User: The target is a bacterial microcompartment domain-containing protein.

Target sequence: MSQKDGAALGILTITPSEASIIAADIAVKAGDIKLGFLDRFSGSLVVIGEISSVESAVKQVTIGLERILHFSVTPAITYT

Starting minibinder: DPPAFLVVMVFLFADGRVEVVVMIFRPPDDDDEDPPSDEEIRRPIRRAKALLERYASDDGIAELEKAGFTPEQLEALRRAAEELN

Co-folded model of the target and the binder:
């Protein structure tokens, strides 16, 4: 009942917007998460689940999109 | 439009603590690895805030209760929706 007992939301916005469908497919296959929202025209999606499941889903989406869209690693900014 | 991938993760810990992480992924410029500008950070946060407000509504809270969120996590989400900027 450590950090794994918590929940998370991952809010993803992707350009080109059509790639959001690919991201959603990766996310649901990578973890035990629920898609709370998907809009392929805006490129937005929300993934919901336990912290570890959402982290896993976002990580796999990042890996998949880096290969497809040739992204670089970008700094993270933490708010608490 | 150049490709981009923007992530806002909202962690709702069991003890009621909230953590927000913003990640920005974009193609590298020719030789520019500078950090994102204030507007590049704030735009995805504004979008995330709007979506969090949807889940902080009465209907959204009911949905999250069905998903197993605890009362402490739901209060933390409401606080995050108000404080995220």
């Amino acid at each position: 009942m450590s950090q794994k007992d918590g929940a998370a939301l991952g809010i993803l916005t992707i350009t080109p917007s059509e790639a959001s469908i690919i991201a959603a497919d990766i996310a649901v296959k990578a973890g035990d998460i629920k898609l709370g929202f998907l809009d392929r025209f805006s490129g937005s999606l929300v993934v919901i689940g336990e912290i570890s499941s959402v982290e896993s889903a976002v990580k796999q989406v990042t890996i998949g999109l880096e290969r497809i869209l040739h992204f670089s690693v970008t700094p993270a900014i933490t708010y608490t | 439009d150049p490709p981009a991938f923007l992530v806002v993760m909202v962690f709702l810990f069991a003890d009621g603590r909230v953590e927000v992480v913003v990640m920005i992924f974009r193609p590298p410029d020719d030789d520019d690895e500078d950090p994102p500008s204030d507007e590049e950070i704030r735009r995805p946060i504004r979008r995330a805030k709007a979506l969090l407000e949807r889940y902080a509504s009465d209907d959204g809270i009911a949905e999250l209760e069905k998903a197993g969120f605890t009362p402490e996590q739901l209060e933390a989400l409401r606080r995050a929706a108000e404080e995220l900027n």

All structures and binding outcomes here are computer predictions, not measurements.

Does the binder mutation K66A retain, exceed or fall short of the starting design's binding?

Reply: It is predicted to retain it. Neither lysine nor alanine at this spot in the binder's second helix touches the target steadily, which probably explains the tolerance. The starting sequence remains the working design.

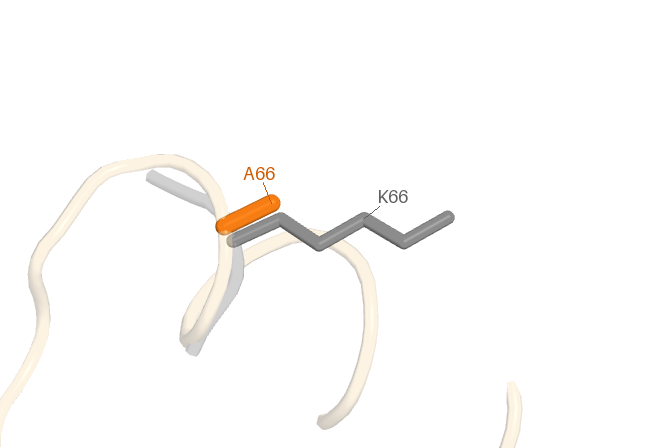
K66A, with the old side chain gray and the new one orange; target residues, blue in these close-ups, are too distant to appear. Each close-up shows one of several predicted models, with close polar atoms joined by dashes; some don't hold up in repeat predictions, and the text doesn't count them.

User: Imagine only E19Y changes. How does affinity compare?

Reply: Predicted affinity is far lower. Glu19, in the binder's second strand, rests against target Thr78, whereas tyrosine only grazes Tyr79 and Thr80. The binder shifts and its Ala4 loses backbone pairing with target Thr15, suggesting that the ring fits poorly.

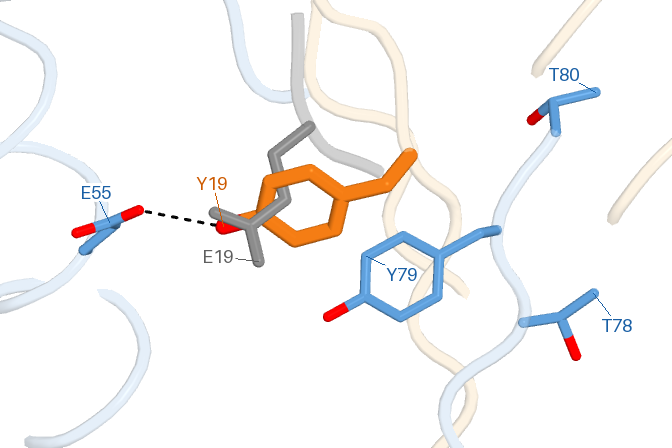
E19Y near target Thr78, Tyr79 and Thr80, with the old binder overlaid on the new pose.

User: Is the Y55I mutant a poorer binder?

Reply: Yes, it is predicted to be poorer. From the binder's first helix, Tyr55 contacts target Leu9, Gly36 and Ile48 and hydrogen-bonds to the Gly36 backbone. Isoleucine touches just Leu9 and Ile11, and the pose moves. It probably misses tyrosine's reach and hydroxyl.

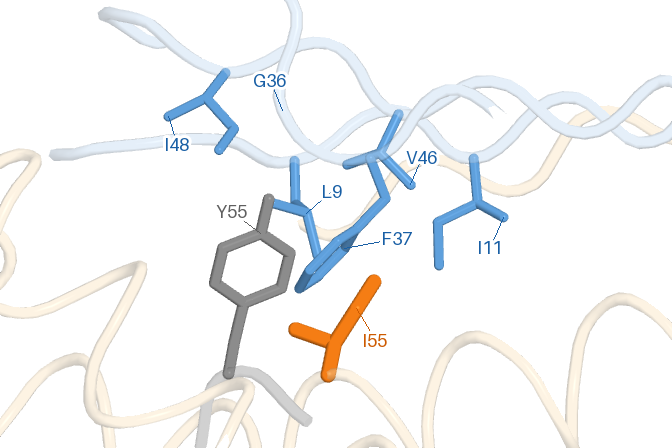
Y55I among target Leu9, Ile11, Gly36 and Ile48.

User: My colleague thinks A4R weakens binding. Is that true?

Reply: The prediction agrees. Ala4, in the binder's first strand, pairs its backbone with target Thr15. Arginine merely brushes Thr15, Pro16 and Phe71, and in the shifted pose Thr15 pairs with binder Leu6. The long side chain may push the strand out of alignment.

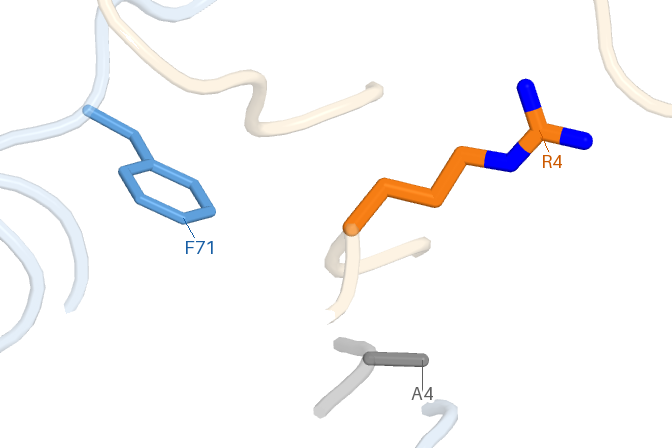
A4R near target Phe71, with the old binder overlaid on the new pose.

User: Does I24T match, exceed or fall short of the working design?

Reply: It falls short in the prediction. Ile24, in the binder's second strand, lies against target Thr74 and hydrogen-bonds to it through the backbone. Threonine adds hydrogen bonding but gives up the packing, and binder Ala4 separates from target Thr15. The polar gain apparently cannot offset those losses.

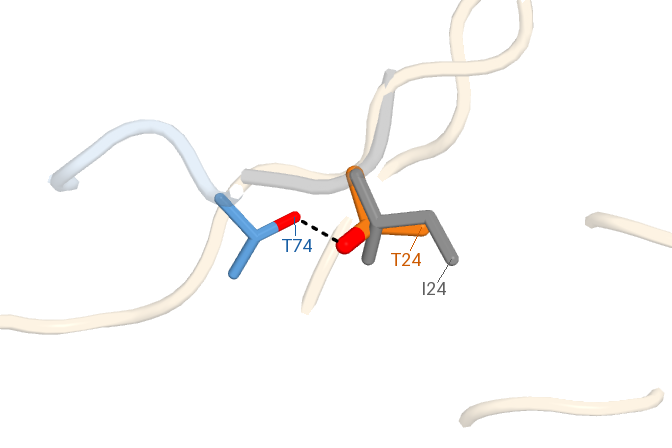
I24T beside target Thr74.

User: Suppose the only difference is R26I. What happens to affinity?

Reply: Predicted affinity rises, so R26I joins the working design. This loop residue, just past the binder's second strand, keeps its backbone pairing with target Ser72, though other hydrogen bonding to that serine goes. Binder Pro27 gains contact with target Phe71, while binder Ile24 stops packing against Thr74. A branched side chain may steady the loop, but the contacts do not settle the cause.

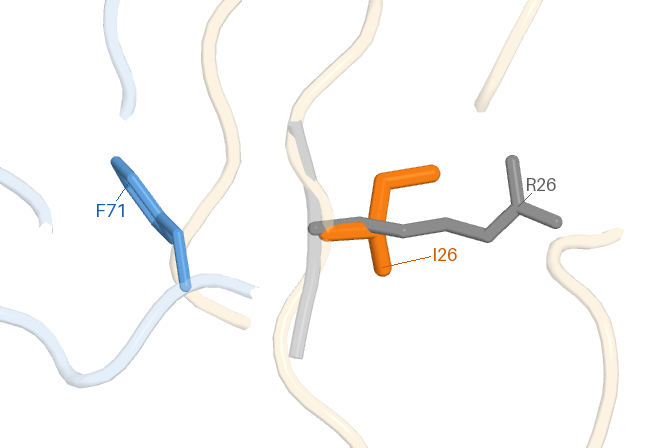
R26I near target Phe71.

User: With Ile26 in place, is I24T a poorer binder?

Reply: No, it is now predicted to be equivalent, and Ile24 stays. Threonine adds backbone pairing with target Thr74, while binder Pro27 leaves target Phe71. In this background Ile24 no longer packs against Thr74, so there may be less to lose.

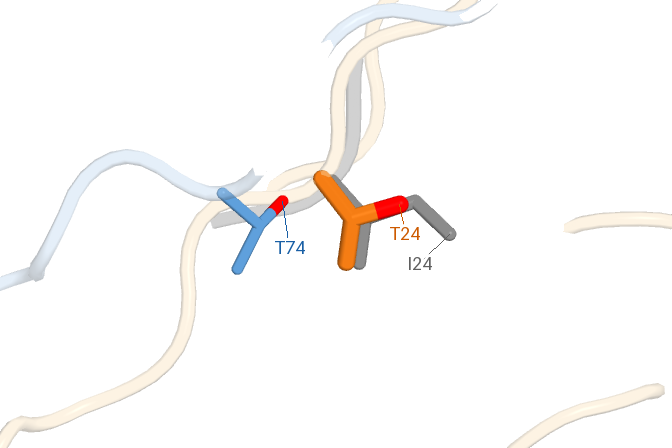
I24T beside target Thr74 in the Ile26 background.

User: My colleague expects A14P to bind more poorly. Does it?

Reply: No, modelled binding is comparable. Ala14, in the loop after the binder's first strand, touches target Asp5 and pairs with its backbone. Proline, which has no amide hydrogen, meets Gly6 and Ile51 instead. The pose shifts and some strand pairing goes, perhaps offset by new contacts from binder Phe5. Ala14 stays.

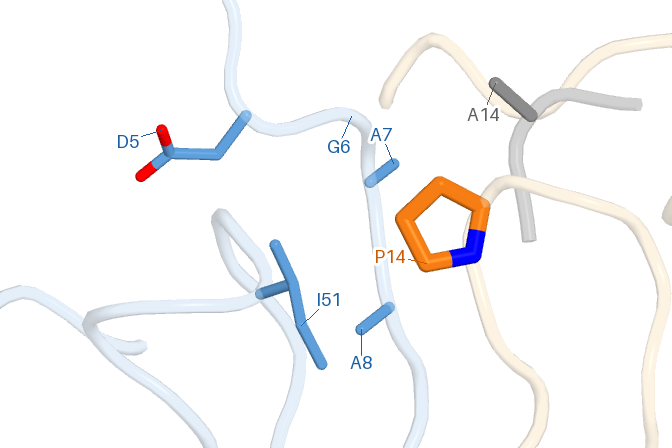
A14P near target Asp5, Gly6 and Ile51, with the old binder overlaid on the new pose.

User: Does P2I retain, improve or reduce binding?

Reply: Predicted binding is retained. At the binder's N-terminal end, both residues only skim target Thr15, so this position seems to contribute little. The working design is unchanged.

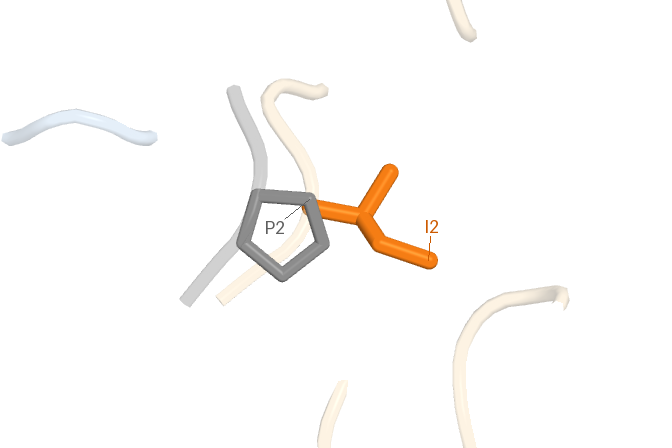
P2I, with no target residue close enough to show.

User: Picture a mutant carrying L6R. How does its affinity compare?

Reply: It is predicted to be much lower. This first-strand position keeps its backbone bond to target Thr13, so the direct contacts do not explain the drop. Elsewhere, binder Tyr55 loses touch with target Leu9.

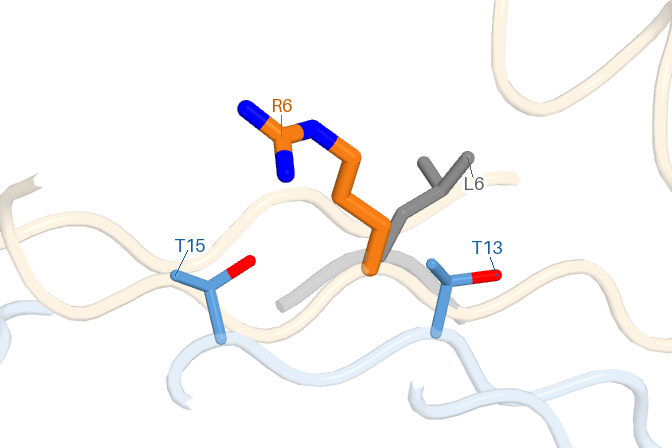
L6R beside target Thr13 and Thr15.

User: Is L6Y poorer than the working design?

Reply: Yes, far poorer by prediction. Tyrosine leans on target Thr15 and loses leucine's backbone bond to Thr13, while binder Ala4 also comes unpaired. Together with the arginine result, this suggests that larger, more polar side chains suit the position badly.

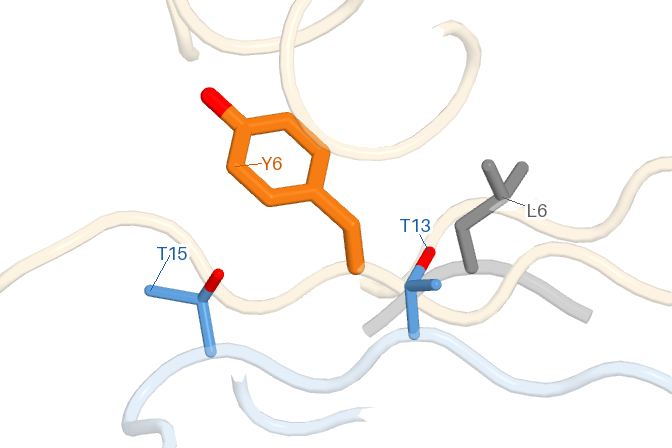
L6Y beside target Thr13 and Thr15.

User: My colleague says A4R weakens the current working design. Is that so?

Reply: Yes, and this time the predicted loss is large. Arginine again trades the backbone bond to target Thr15 for glancing contact, and the binder moves. Binder Leu6 also unpairs from target Thr13. Both backgrounds point to a preference for a small residue here.

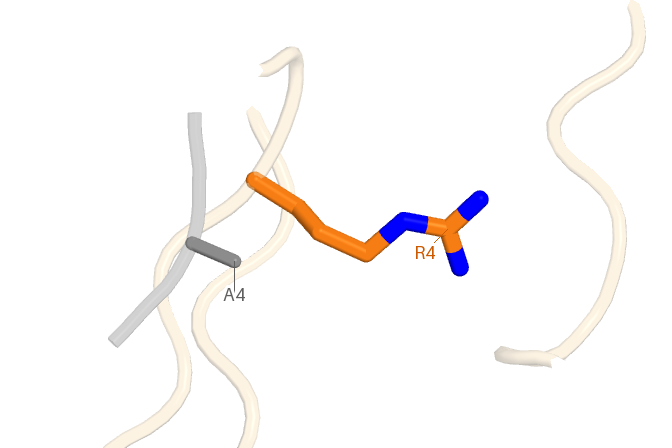
A4R, with the old binder overlaid on the new pose and no target residue within range.

User: Does A14L equal, exceed or fall short of the working design?

Reply: It is predicted to fall short. Leucine exchanges alanine's contacts with target Asp5 for one with Ile51, and target Thr15 pairs with binder Phe5 in place of Ala4. Proline also loses Asp5 without a penalty, so leucine's bulk is the likelier problem.

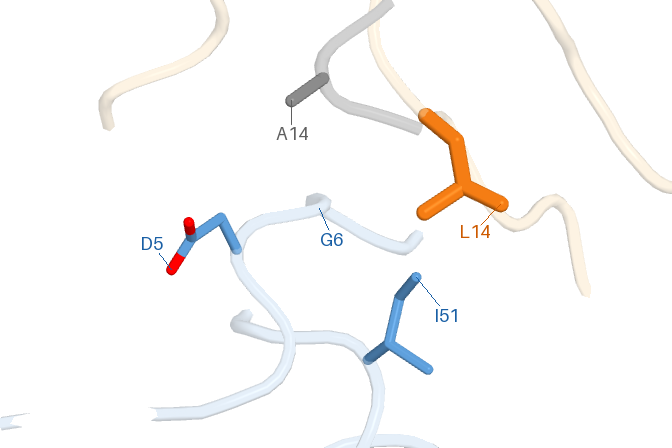
A14L near target Asp5, Gly6 and Ile51.

User: Imagine F5H as the sole change. Where does affinity go?

Reply: Sharply down, in the prediction. Phe5, on the binder's first strand, sits in a largely hydrophobic pocket of target Leu12, Ile14, Thr62, Leu65 and Phe71. Histidine leaves it to hydrogen-bond with Thr15, and the neighboring strand pairs break. The polar ring appears to be a poor substitute in that pocket.

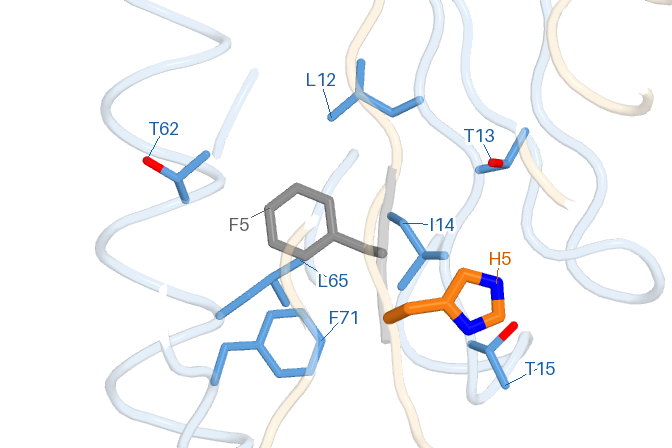
F5H among target Leu12, Ile14, Thr15, Thr62, Leu65 and Phe71.

User: Does L51W make a poorer binder?

Reply: Yes, the predicted outcome is far poorer. Leu51, on the binder's first helix, nestles against target Ile11, Phe37 and Val46. With tryptophan, the binder cannot be placed reliably, so its contacts are unknown. Overcrowding is plausible but uncertain.

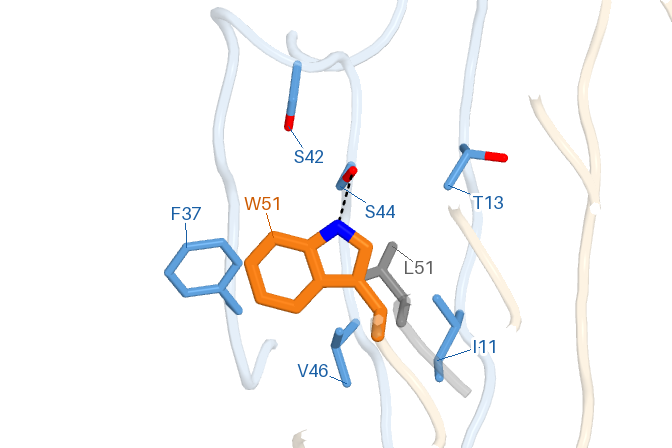
L51W near target Ile11, Phe37 and Val46.

User: My colleague believes M9I reduces binding. Do you agree?

Reply: Yes, predicted binding is much weaker. Met9 reaches from the binder's first strand to Val58 on a target helix. Isoleucine loses that contact and pairs its backbone with target Ile11, while binder Ala4 and Leu6 lose their partners. The strand seems to slip, perhaps because a shorter, branched side chain cannot fill methionine's place.

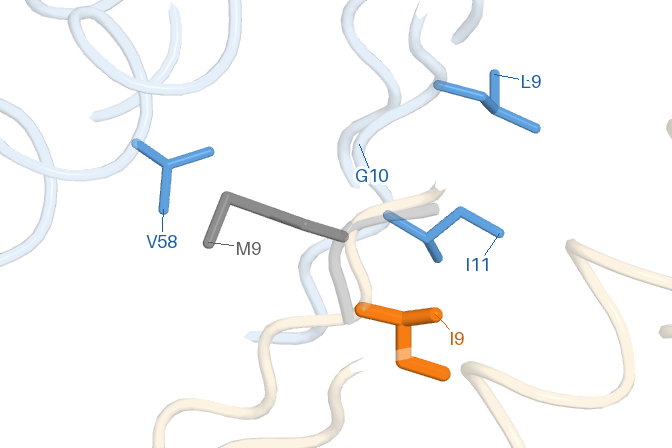
M9I near target Leu9, Ile11 and Val58.

User: Does V7E preserve, raise or lower binding?

Reply: It lowers predicted binding greatly. Val7, also on the first strand, touches target Leu12 and Val58. Glutamate abandons them and hydrogen-bonds to Thr13, while binder Leu6 moves against target Ile14, Leu65 and Phe71. The strand probably rearranges to avoid burying a charge.

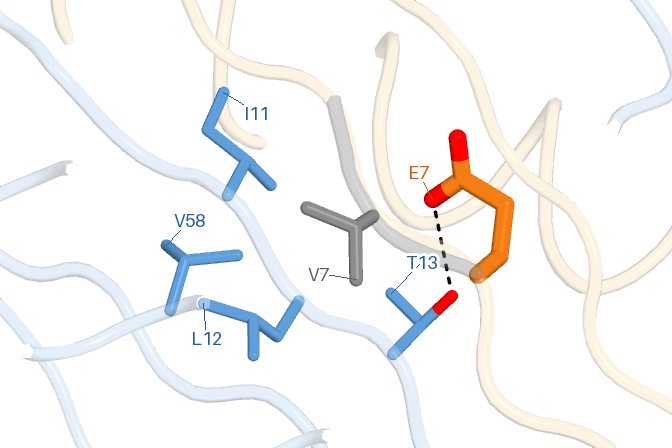
V7E near target Leu12, Thr13 and Val58.

User: Consider a version differing only by P44L. How does affinity compare?

Reply: Predicted affinity is higher, and P44L is carried forward. Pro44, in the binder's first helix, hardly reaches target Thr13. Leucine lies against Thr13 and Ile14 and makes a backbone hydrogen bond to Thr13, while binder Arg47 gains contact with target Ser42. Leucine likely helps by filling space and restoring the amide hydrogen that proline lacks.

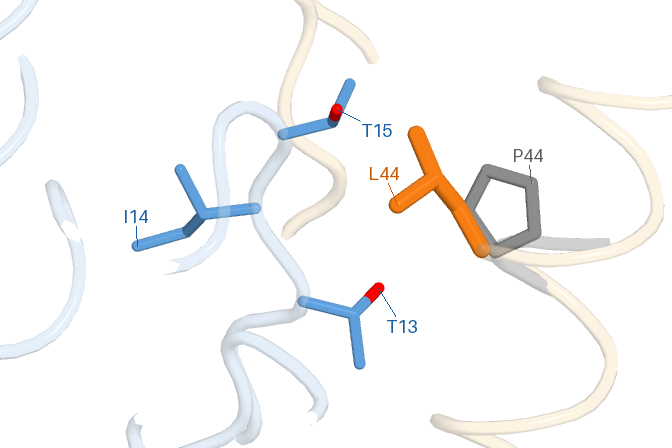
P44L beside target Thr13, Ile14 and Thr15.

User: Is A67E poorer than this working design?

Reply: Yes, it is predicted to be far poorer. Ala67, in the binder's second helix, has no lasting target contact. Glutamate touches target Ile48 and forms a salt bridge with Lys34, but target Thr15 switches from binder Ala4 to Phe5, and binder Pro3 leaves target Leu69 and Phe71. The salt bridge apparently cannot pay for this distant disruption, whose cause is unclear.

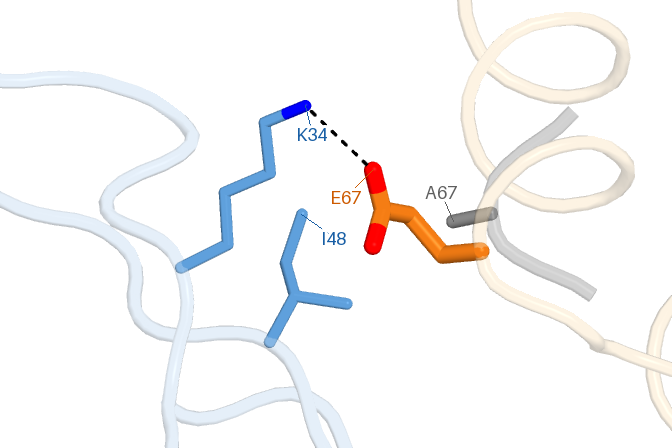
A67E beside target Lys34 and Ile48.

User: Which design is best overall, and what does this target want?

Reply: The best carries R26I and P44L and is predicted to bind far better than the start, with a confidently modelled interface.

Final sequence: DPPAFLVVMVFLFADGRVEVVVMIFIPPDDDDEDPPSDEEIRRLIRRAKALLERYASDDGIAELEKAGFTPEQLEALRRAAEELN

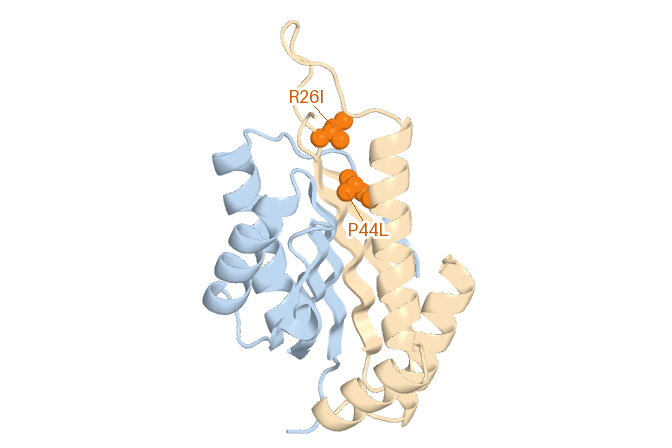
The final complex, with the target pale blue, the binder pale orange and the mutated side chains as orange spheres.

The predictions favor two binder strands paired with the target's backbone. Binder Ala4, Leu6, Val8, Val10 and Leu12 run along target Thr15 to Ala7, while binder Val20, Val22, Ile24 and Ile26 follow target Tyr79 to Ser72.

Nonpolar side chains appear to hold that alignment: binder Phe5 against target Ile14, Leu65 and Phe71, Val7 against Leu12, and the long, flexible Met9 against Val58. On the binder's first helix, the predictions favor leucine at 44 beside target Thr13, leucine at 51 against Ile11, Phe37 and Val46, and tyrosine at 55 reaching the Gly36 backbone. They also prefer alanine at binder position 4 and isoleucine at 26, while positions 2 and 66 tolerate the changes tried.

They disfavor polar replacements at binder positions 5 and 7, shorter branched residues at 9 and 55, the bulkier ones tried at 4, 6, 14, 19 and 51, and glutamate at 67. A new hydrogen bond or salt bridge brings no predicted gain in these mutants when it comes with lost hydrophobic packing and disturbed strand pairing.